Researcher: The target is a DUF3263 domain-containing protein from an unclassified Streptomyces, possibly just one domain of it: MEITELSERDRAVLDIAGRTFTGPGPRERVIRERLGLSPTAYFQLLNALLDDPRAVSYAPGTVNRLRRERERLRDER

The starting binder is a nanobody, numbered sequentially along its chain: QVQLQESGGGLVQAGGSLRLSCAASGSNISGSAMGWYRQAPGKQREFVAISFLELKEYAGSVKGRFTISRDNAKNTVYLQMNSLEPEDTAVYYCNVGERKSDYWGQGTQVTVSA

Computed backbone of the complex, before any changes:
């Protein structure tokens, strides 16, 4: 069985998702400057990573919190 | 294929308010990132606001004045714009990301007169 590690980009996406930001627009700035992504593209990548077992292994607190949020919104539909 | 239909733009005096709507069809957007961007003449398109799950984020220039919200039952995202300034004049676009593709609305003009 071949095991692939998360890319540097995917790890950065998870690291940014776990950070606490204060002040106007600081997360959007970090996403643009570090990753060259629009916020829409960033959150699409993050959403896909929530289903990746390697992401929960890398950043369990962040991934489990966002999974719970996603499940809550599905139930409220 | 996702289609986005924006509405609510127009001419308003400085200090006024407008509410933009973006209705999506062809896909359920409740789990997707939905954003608002704007482009003023001669400038590059810039980020305004994004909604993803319970997260809402804003550009620094609009925080405190603009509010993004969504009504998942109507498959629609909104941008409430208060305390408008002439510098907010631009074409406003809504954007939804689906898999490997971004979908954009046609844009709605917002003009804020002094």
């Amino acid at each position: 069985m071949e095991i692939t590690e998360l890319s540097e980009r995917d790890r950065a996406v998870l690291d940014i998702a776990g950070r606490t930001f204060t002040g106007p627009g600081p997360r959007e700035r970090v996403i643009r400057e570090r990753l060259g992504l629009s916020p829409t593209a960033y959150f699409q990548l993050l959403n896909a990573l929530l289903d990746d077992p390697r992401a929960v292994s890398y950043a369990p607190g962040t991934v489990n919190r966002l999974r719970r949020e996603r499940e809550r919104l599905r139930d409220e539909r | 294929q996702v289609q986005l239909q924006e509405s609510g733009g127009g001419l308003v005096q400085a200090g006024g308010s407008l509410r933009l709507s973006c209705a999506a069809s062809g896909s359920n957007i409740s789990g997707s990132a939905m954003g608002w961007y704007r482009q003023a003449p001669g400038k590059q398109r810039e980020f305004v606001a994004i909604s993803f799950l319970e997260l809402k984020e804003y550009a620094g220039s609009v925080k405190g004045r603009f509010t993004i919200s969504r009504d998942n039952a109507k498959n629609t995202v909104y941008l409430q714009m208060n305390s408008l300034e002439p510098e907010d004049t631009a074409v406003y676009y809504c954007n939804v990301g689906e898999r490997k593709s971004d979908y954009w609305g046609q844009g709605t003009q917002v003009t804020v007169s002094a």

Modeller: All structures and outcomes here are computed predictions, untested by experiment.

Researcher: The first mutant changes the binder's glutamate 54 to methionine, in CDR2. What happens?

Modeller: Predicted binding stays about the same, so the starting design stands. Glu54 forms a salt bridge with target Arg72 but also lies against the like-charged target Glu69. Methionine still touches Glu69 and removes both the attraction and the repulsion, which may cancel.

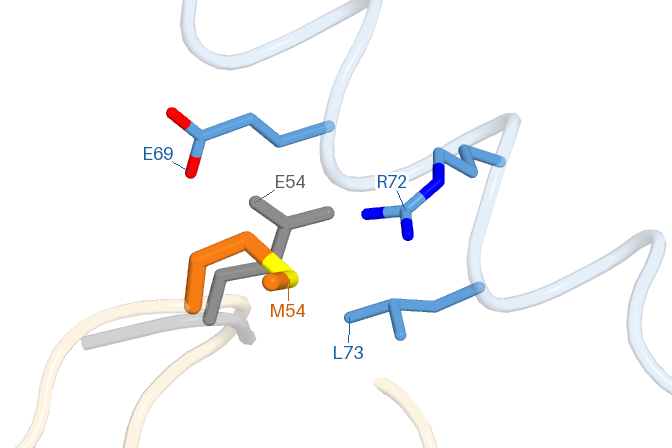
Glutamate 54 to methionine near target Glu69 and Arg72, with the old side chain gray, the new one orange and target residues blue. Here and below, any dashes link polar atoms that lie close in one sampled model; the description keeps to bonds found in a majority of the models.

Researcher: What about leucine 55 to methionine, next door?

Modeller: That is predicted to strengthen binding greatly, and it becomes the best design so far. Leu55 rests against Phe43, on a target helix. Methionine keeps that contact and reaches target Arg27, while binder Glu57 also meets Phe43. A longer, unbranched hydrophobic chain probably fits this surface more easily.

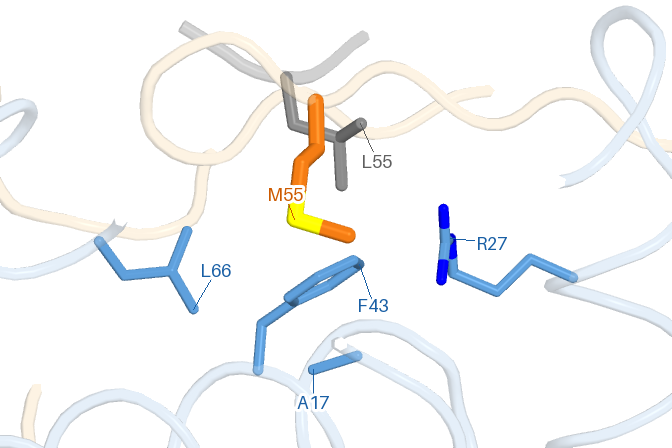
Leucine 55 to methionine, with target Arg27, Phe43 and Leu66.

Researcher: With Met55 in place, what does glycine 97 to serine do in CDR3?

Modeller: It is predicted to weaken binding. Gly97 only grazes target Thr40 and Gln44. Serine makes firmer contact with Gln44, but binder Asn95 no longer nestles against Thr40, so even a small side chain may disturb its neighbours.

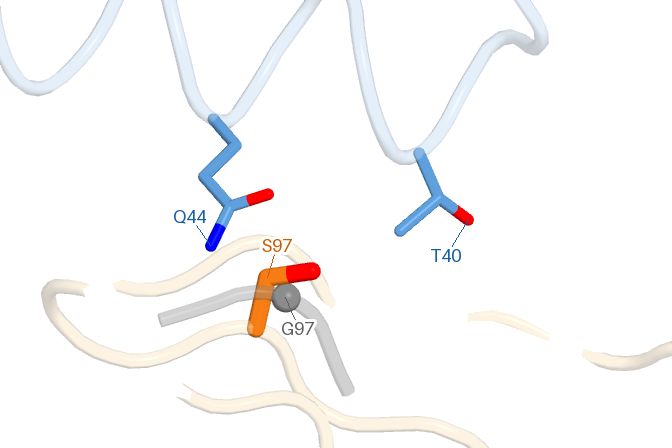
Glycine 97 to serine beside target Thr40 and Gln44.

Researcher: And glycine 97 to arginine?

Modeller: Predicted binding weakens sharply, so glycine stays. Arginine presses against target Thr40 and Gln44, but binder Tyr37 loses its hydrogen bond to the Thr40 backbone, and binder Asn95 its bond to the same residue. Binder Phe47 also leaves target Glu28. Both mutants suggest there is little room here, with the larger side chain costing more.

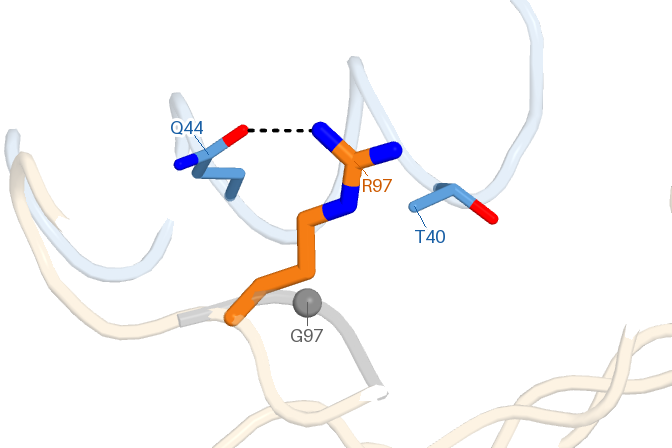
Glycine 97 to arginine beside target Thr40 and Gln44.

Researcher: How does leucine 53 to phenylalanine fare, in CDR2?

Modeller: It is predicted to weaken binding greatly. Leu53 lies along a target helix, against Leu66, Glu69, Arg70 and Leu73. The ring keeps Arg70 and Leu73 and reaches target Leu50, but gives up Leu66 and Glu69. Binder Tyr58 also parts from target Pro24. Shape seems to matter here as well as hydrophobicity.

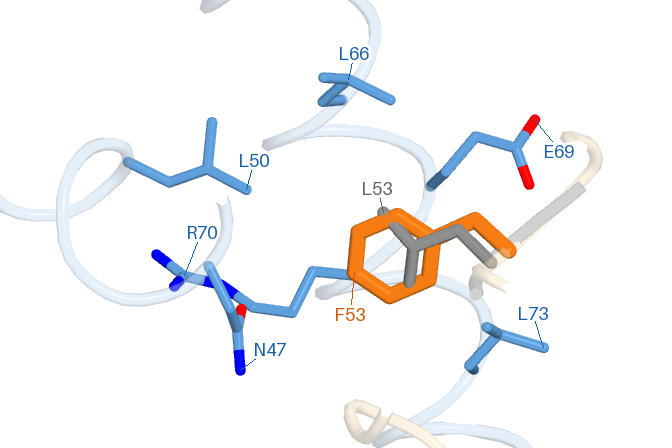
Leucine 53 to phenylalanine among target Leu50, Leu66, Glu69, Arg70 and Leu73.

Researcher: What about glycine 31 to threonine, in CDR1?

Modeller: This one is predicted to strengthen binding and becomes the best design so far. The backbone hydrogen bond to target Asn47 survives, and the new side chain meets target Arg70 and Arg74. Threonine probably fills space that glycine leaves empty, while its hydroxyl suits the polar surroundings.

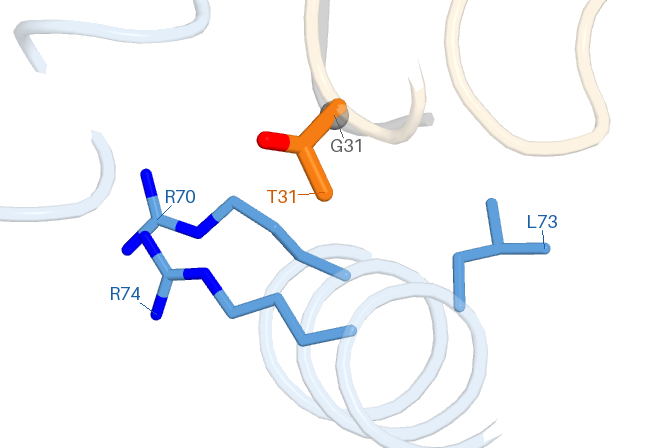
Glycine 31 to threonine near target Arg70, Leu73 and Arg74.

Researcher: On that design, what does leucine 53 to arginine do?

Modeller: Binding is predicted to weaken severely. No reliable bound arrangement emerges, so the new contacts are unknown. Plausibly, a long, charged side chain is ill suited to leucine's place between target Leu66 and Leu73, close to the positive Arg70.

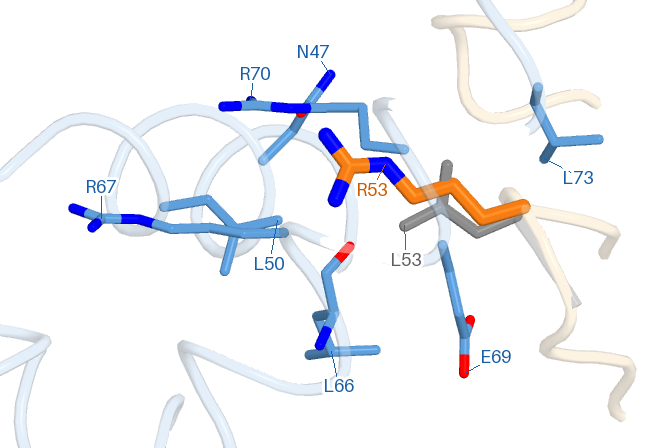
Leucine 53 to arginine, overlaid on the earlier design's pose, with target Leu66, Glu69, Arg70 and Leu73.

Researcher: And phenylalanine 52 to isoleucine, also in CDR2?

Modeller: That too is predicted to weaken binding greatly, and the binder's placement becomes uncertain. Phe52 sits against target Phe43, Leu46 and Asn47. Isoleucine is hydrophobic but shorter and branched, and probably cannot cover the same surface as a flat ring.

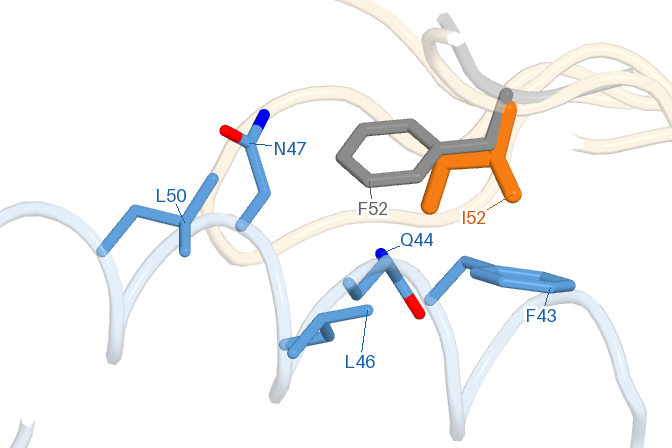
Phenylalanine 52 to isoleucine, overlaid on the earlier design's pose, with target Phe43, Leu46 and Asn47.

Researcher: What comes of aspartate 102 to asparagine, in CDR3?

Modeller: Predicted binding hardly changes, and the substitution is not kept. Both side chains merely brush target Thr40 and Gln44, so the charge seems to matter little at this length.

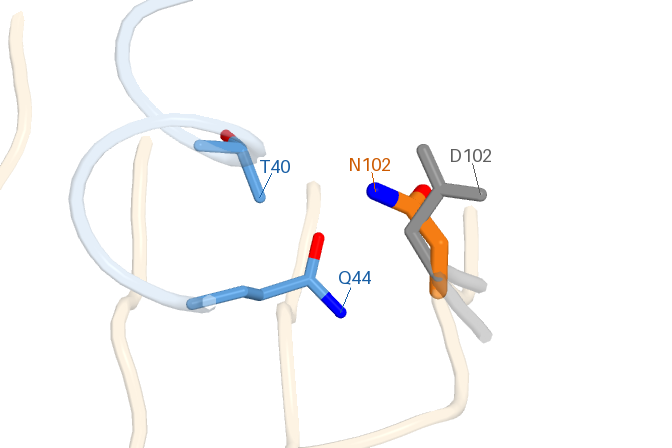
Aspartate 102 to asparagine near target Thr40 and Gln44.

Researcher: And aspartate 102 to glutamate?

Modeller: Glutamate is predicted to strengthen binding, giving a new best design so far. It hydrogen-bonds to target Ser38 and settles against Thr40 and Ala41, at the start of a helix. Since asparagine makes little difference, extra reach is the likely reason. The gain comes despite lost contacts between binder Met55 and target Arg27, binder Glu57 and target Phe43, and binder Tyr58 and target Pro24.

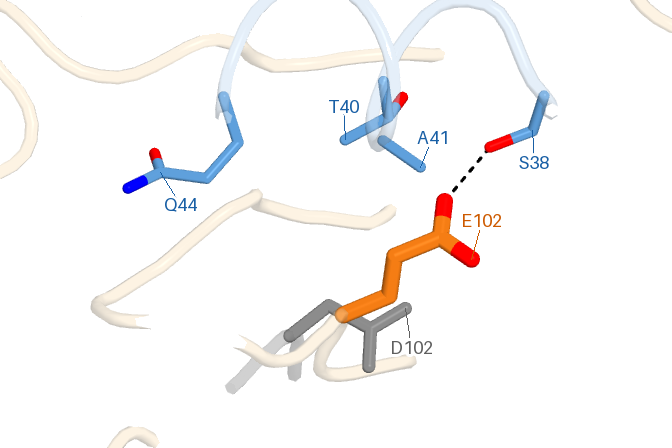
Aspartate 102 to glutamate, with target Ser38, Thr40 and Ala41.

Researcher: The next mutant combines isoleucine 50 to valine, glutamate 57 to aspartate and tyrosine 58 to lysine, all in CDR2. What is the result?

Modeller: Predicted binding is about level, and none is carried forward. Valine keeps target Pro39 and Phe43 but loses Thr40, and the shorter aspartate loses the salt bridge to target Arg27. Lysine preserves the backbone hydrogen bond with target Gly25 and adds contact with Pro24, while binder Met55 reaches target Leu66. Gains may offset losses, but the individual effects cannot be separated.

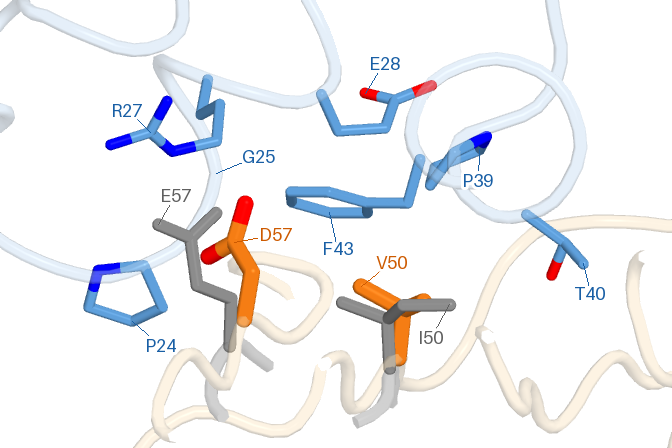
Isoleucine 50 to valine and glutamate 57 to aspartate, with target Arg27, Pro39, Thr40 and Phe43.

Researcher: What about valine 96 to serine, in CDR3?

Modeller: The prediction is weaker binding. Either residue only skims target Thr40. Binder Glu98 gains a backbone hydrogen bond to target Gln44, but binder Tyr37 slips from target Pro39 and binder Glu102 from target Ala41. Valine may act indirectly, by supporting the loop.

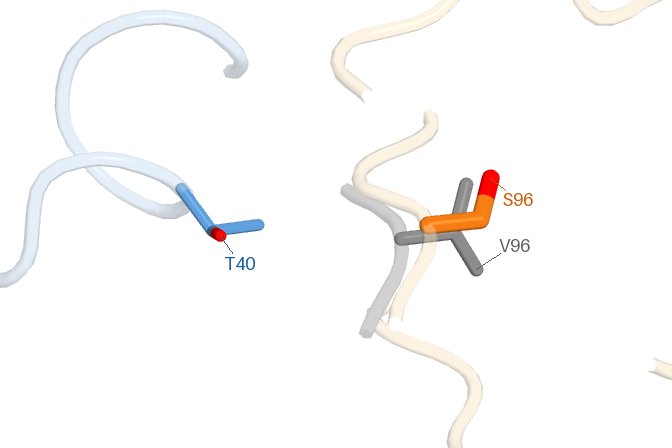
Valine 96 to serine near target Thr40.

Researcher: And serine 32 to tyrosine, in CDR1?

Modeller: Binding is predicted to be much the same, so serine remains. It has no lasting target contact, and tyrosine only brushes target Asn47. Binder Glu98 gains a backbone hydrogen bond to target Gln44 while binder Glu102 loses its bond to target Ser38, perhaps an even trade.

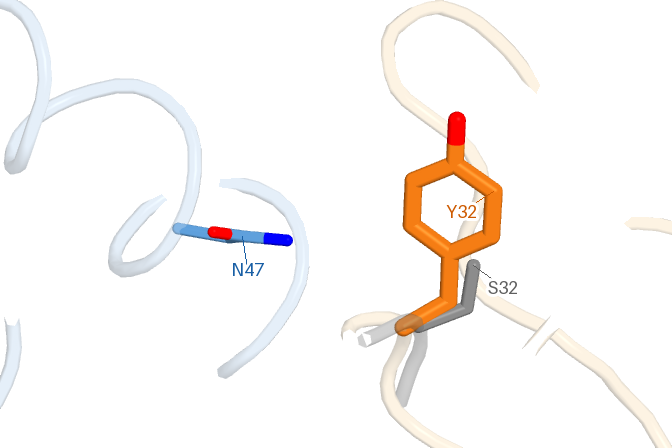
Serine 32 to tyrosine near target Asn47.

Researcher: How does leucine 53 to tyrosine compare?

Modeller: It is predicted to weaken binding, though less severely than phenylalanine or arginine. Tyrosine keeps all of leucine's partners, adds target Leu50 and hydrogen-bonds to target Asn47. Those contacts do not explain the loss. One possibility is that either ring is awkwardly bulky here, with tyrosine's hydrogen bond partly compensating.

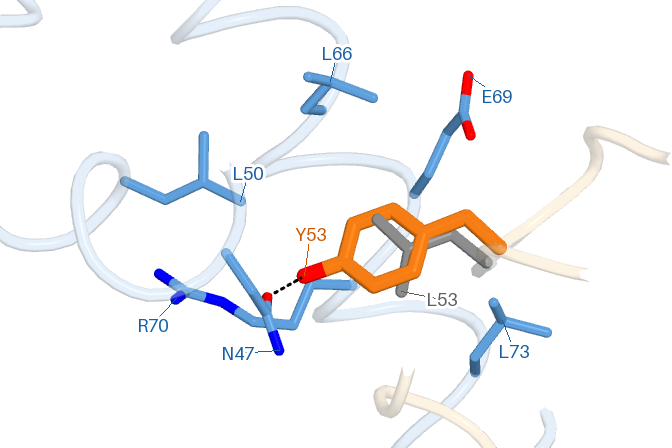
Leucine 53 to tyrosine among target Asn47, Leu50, Leu66, Glu69, Arg70 and Leu73.

Researcher: What does glutamate 54 to arginine do?

Modeller: It leaves predicted binding essentially unchanged and is not kept. Arginine still touches target Glu69, without the backbone hydrogen bond, and the salt bridge to target Arg72 becomes a like-charge encounter. With opposite target charges side by side, this position seems indifferent to negative, neutral or positive residues.

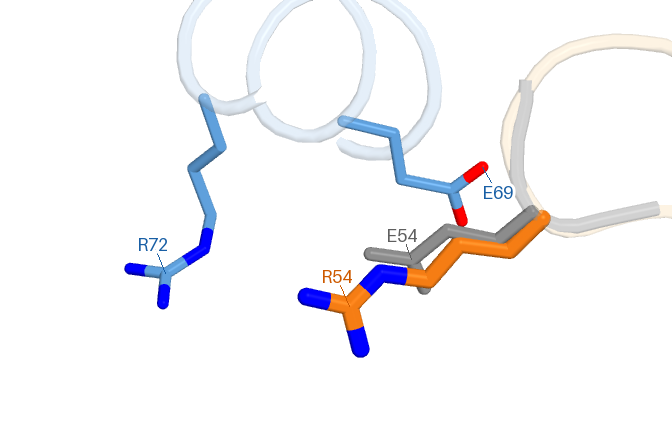
Glutamate 54 to arginine beside target Glu69 and Arg72.

Researcher: What about asparagine 28 to aspartate in CDR1, together with lysine 100 to glycine and serine 101 to aspartate in CDR3?

Modeller: Together they are predicted to strengthen binding, making this the best design so far. None of the old residues touches the target consistently. Asp28 now forms a salt bridge with target Arg77. Gly100 makes a backbone hydrogen bond to target Gln44 as binder Arg99 loses one, and Asp101 lightly touches Gln44. A more negative binder may suit this arginine-rich target, but no single substitution can take the credit.

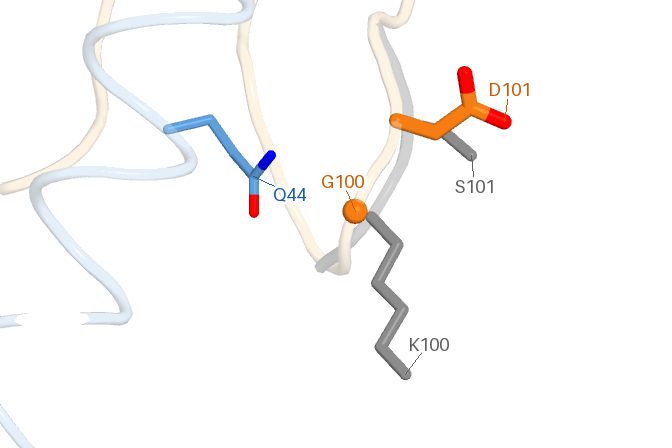
Lysine 100 to glycine and serine 101 to aspartate near target Gln44.

Researcher: From there, what happens with methionine 34 to leucine in CDR1, plus phenylalanine 52 to tyrosine and glutamate 57 to glutamine?

Modeller: The combination is predicted to weaken binding greatly. Position 34 only grazes target Thr40 either way. Tyr52 keeps phenylalanine's contacts and hydrogen-bonds to target Asn47, while Gln57 touches target Arg27 without the salt bridge. Backbone hydrogen bonds also vanish between binder Thr31 and Asn47, and between binder Tyr58 and target Gly25. The added hydroxyl may shift the binder, but the blame cannot be assigned.

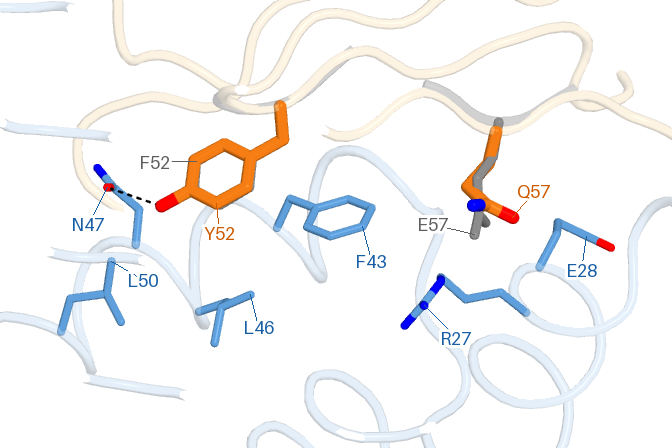
Phenylalanine 52 to tyrosine and glutamate 57 to glutamine, with target Arg27, Phe43, Leu46 and Asn47.

Researcher: And phenylalanine 52 to methionine, alone?

Modeller: Predicted binding is far weaker. Methionine touches target Phe43 and Asn47 but misses Leu46, and binder Glu54 loses its backbone hydrogen bond to target Glu69. Like isoleucine, it seems unable to replace the ring's broad face.

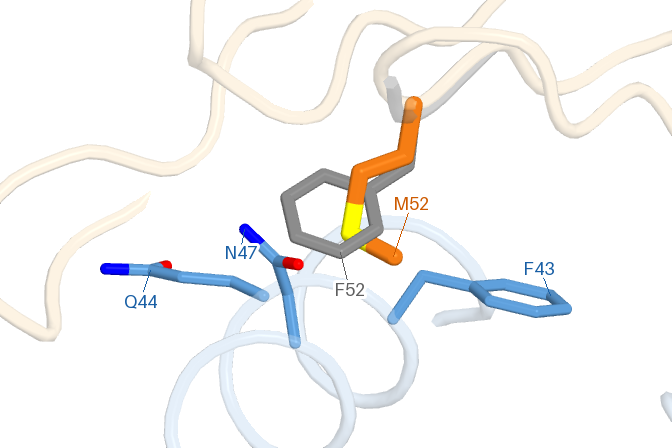
Phenylalanine 52 to methionine, with the old binder overlaid on the new pose, beside target Phe43, Gln44 and Asn47.

Researcher: What about phenylalanine 52 to aspartate?

Modeller: It is predicted to weaken binding drastically, with no dependable placement on the target. Aspartate removes the ring and would put a charge against target Phe43 and Leu46, which probably offer nothing to make up for lost water.

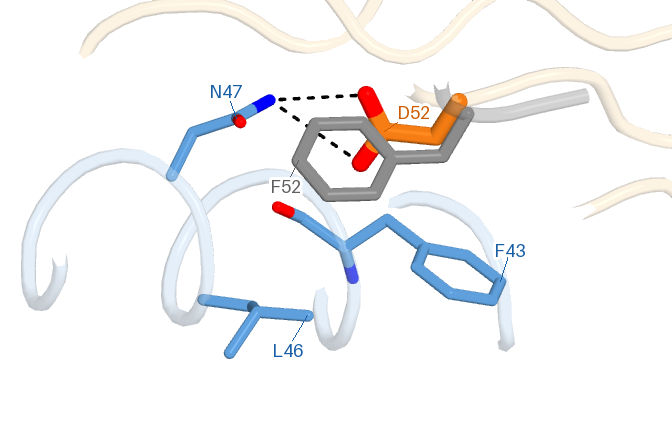
Phenylalanine 52 to aspartate, with target Phe43, Leu46 and Asn47.

Researcher: Which design is best overall?

Modeller: The one carrying Asp28, Thr31, Met55, Gly100, Asp101 and Glu102. It is predicted to bind far more strongly than the start, with a confidently modelled interface: QVQLQESGGGLVQAGGSLRLSCAASGSDISTSAMGWYRQAPGKQREFVAISFLEMKEYAGSVKGRFTISRDNAKNTVYLQMNSLEPEDTAVYYCNVGERGDEYWGQGTQVTVSA

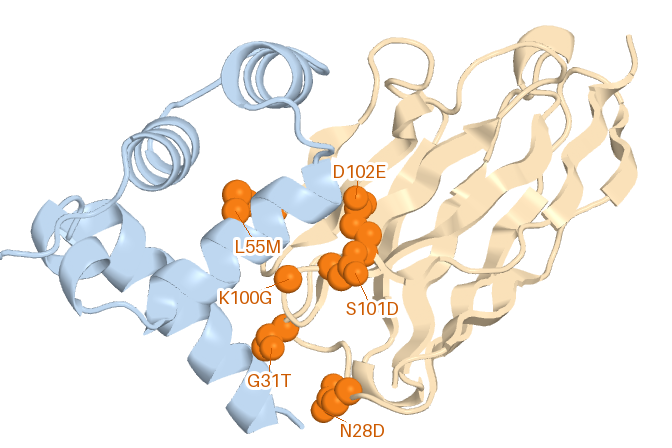
The final complex, with the target pale blue, the binder pale orange and side chains that differ from the start as orange spheres.

Researcher: So what does this target want from a binder?

Modeller: The predictions favor a closely fitted hydrophobic centre in the binder's CDR2: phenylalanine at 52 against target Phe43, Leu46 and Asn47, leucine at 53 along target Leu66 to Leu73, and methionine at 55 against Phe43. Binder Ala33 and Ile50 also cover Phe43. Beside this, binder Tyr37 and Asn95 hydrogen-bond to target Thr40, and the framework's Phe47 lies against target Pro39.

At the edges, they favor threonine at binder position 31 and the reach of glutamate at 102. Binder Asp28 and Glu57 pair with target Arg77 and Arg27, though neither is tested alone, and binder position 54 tolerates varied charge.

They argue against losing the ring at binder position 52, putting a ring or arginine at 53, swapping valine for serine at 96, or enlarging glycine 97. Added contacts appear to help only when the fit around target Thr40, Phe43 and Leu73 is preserved.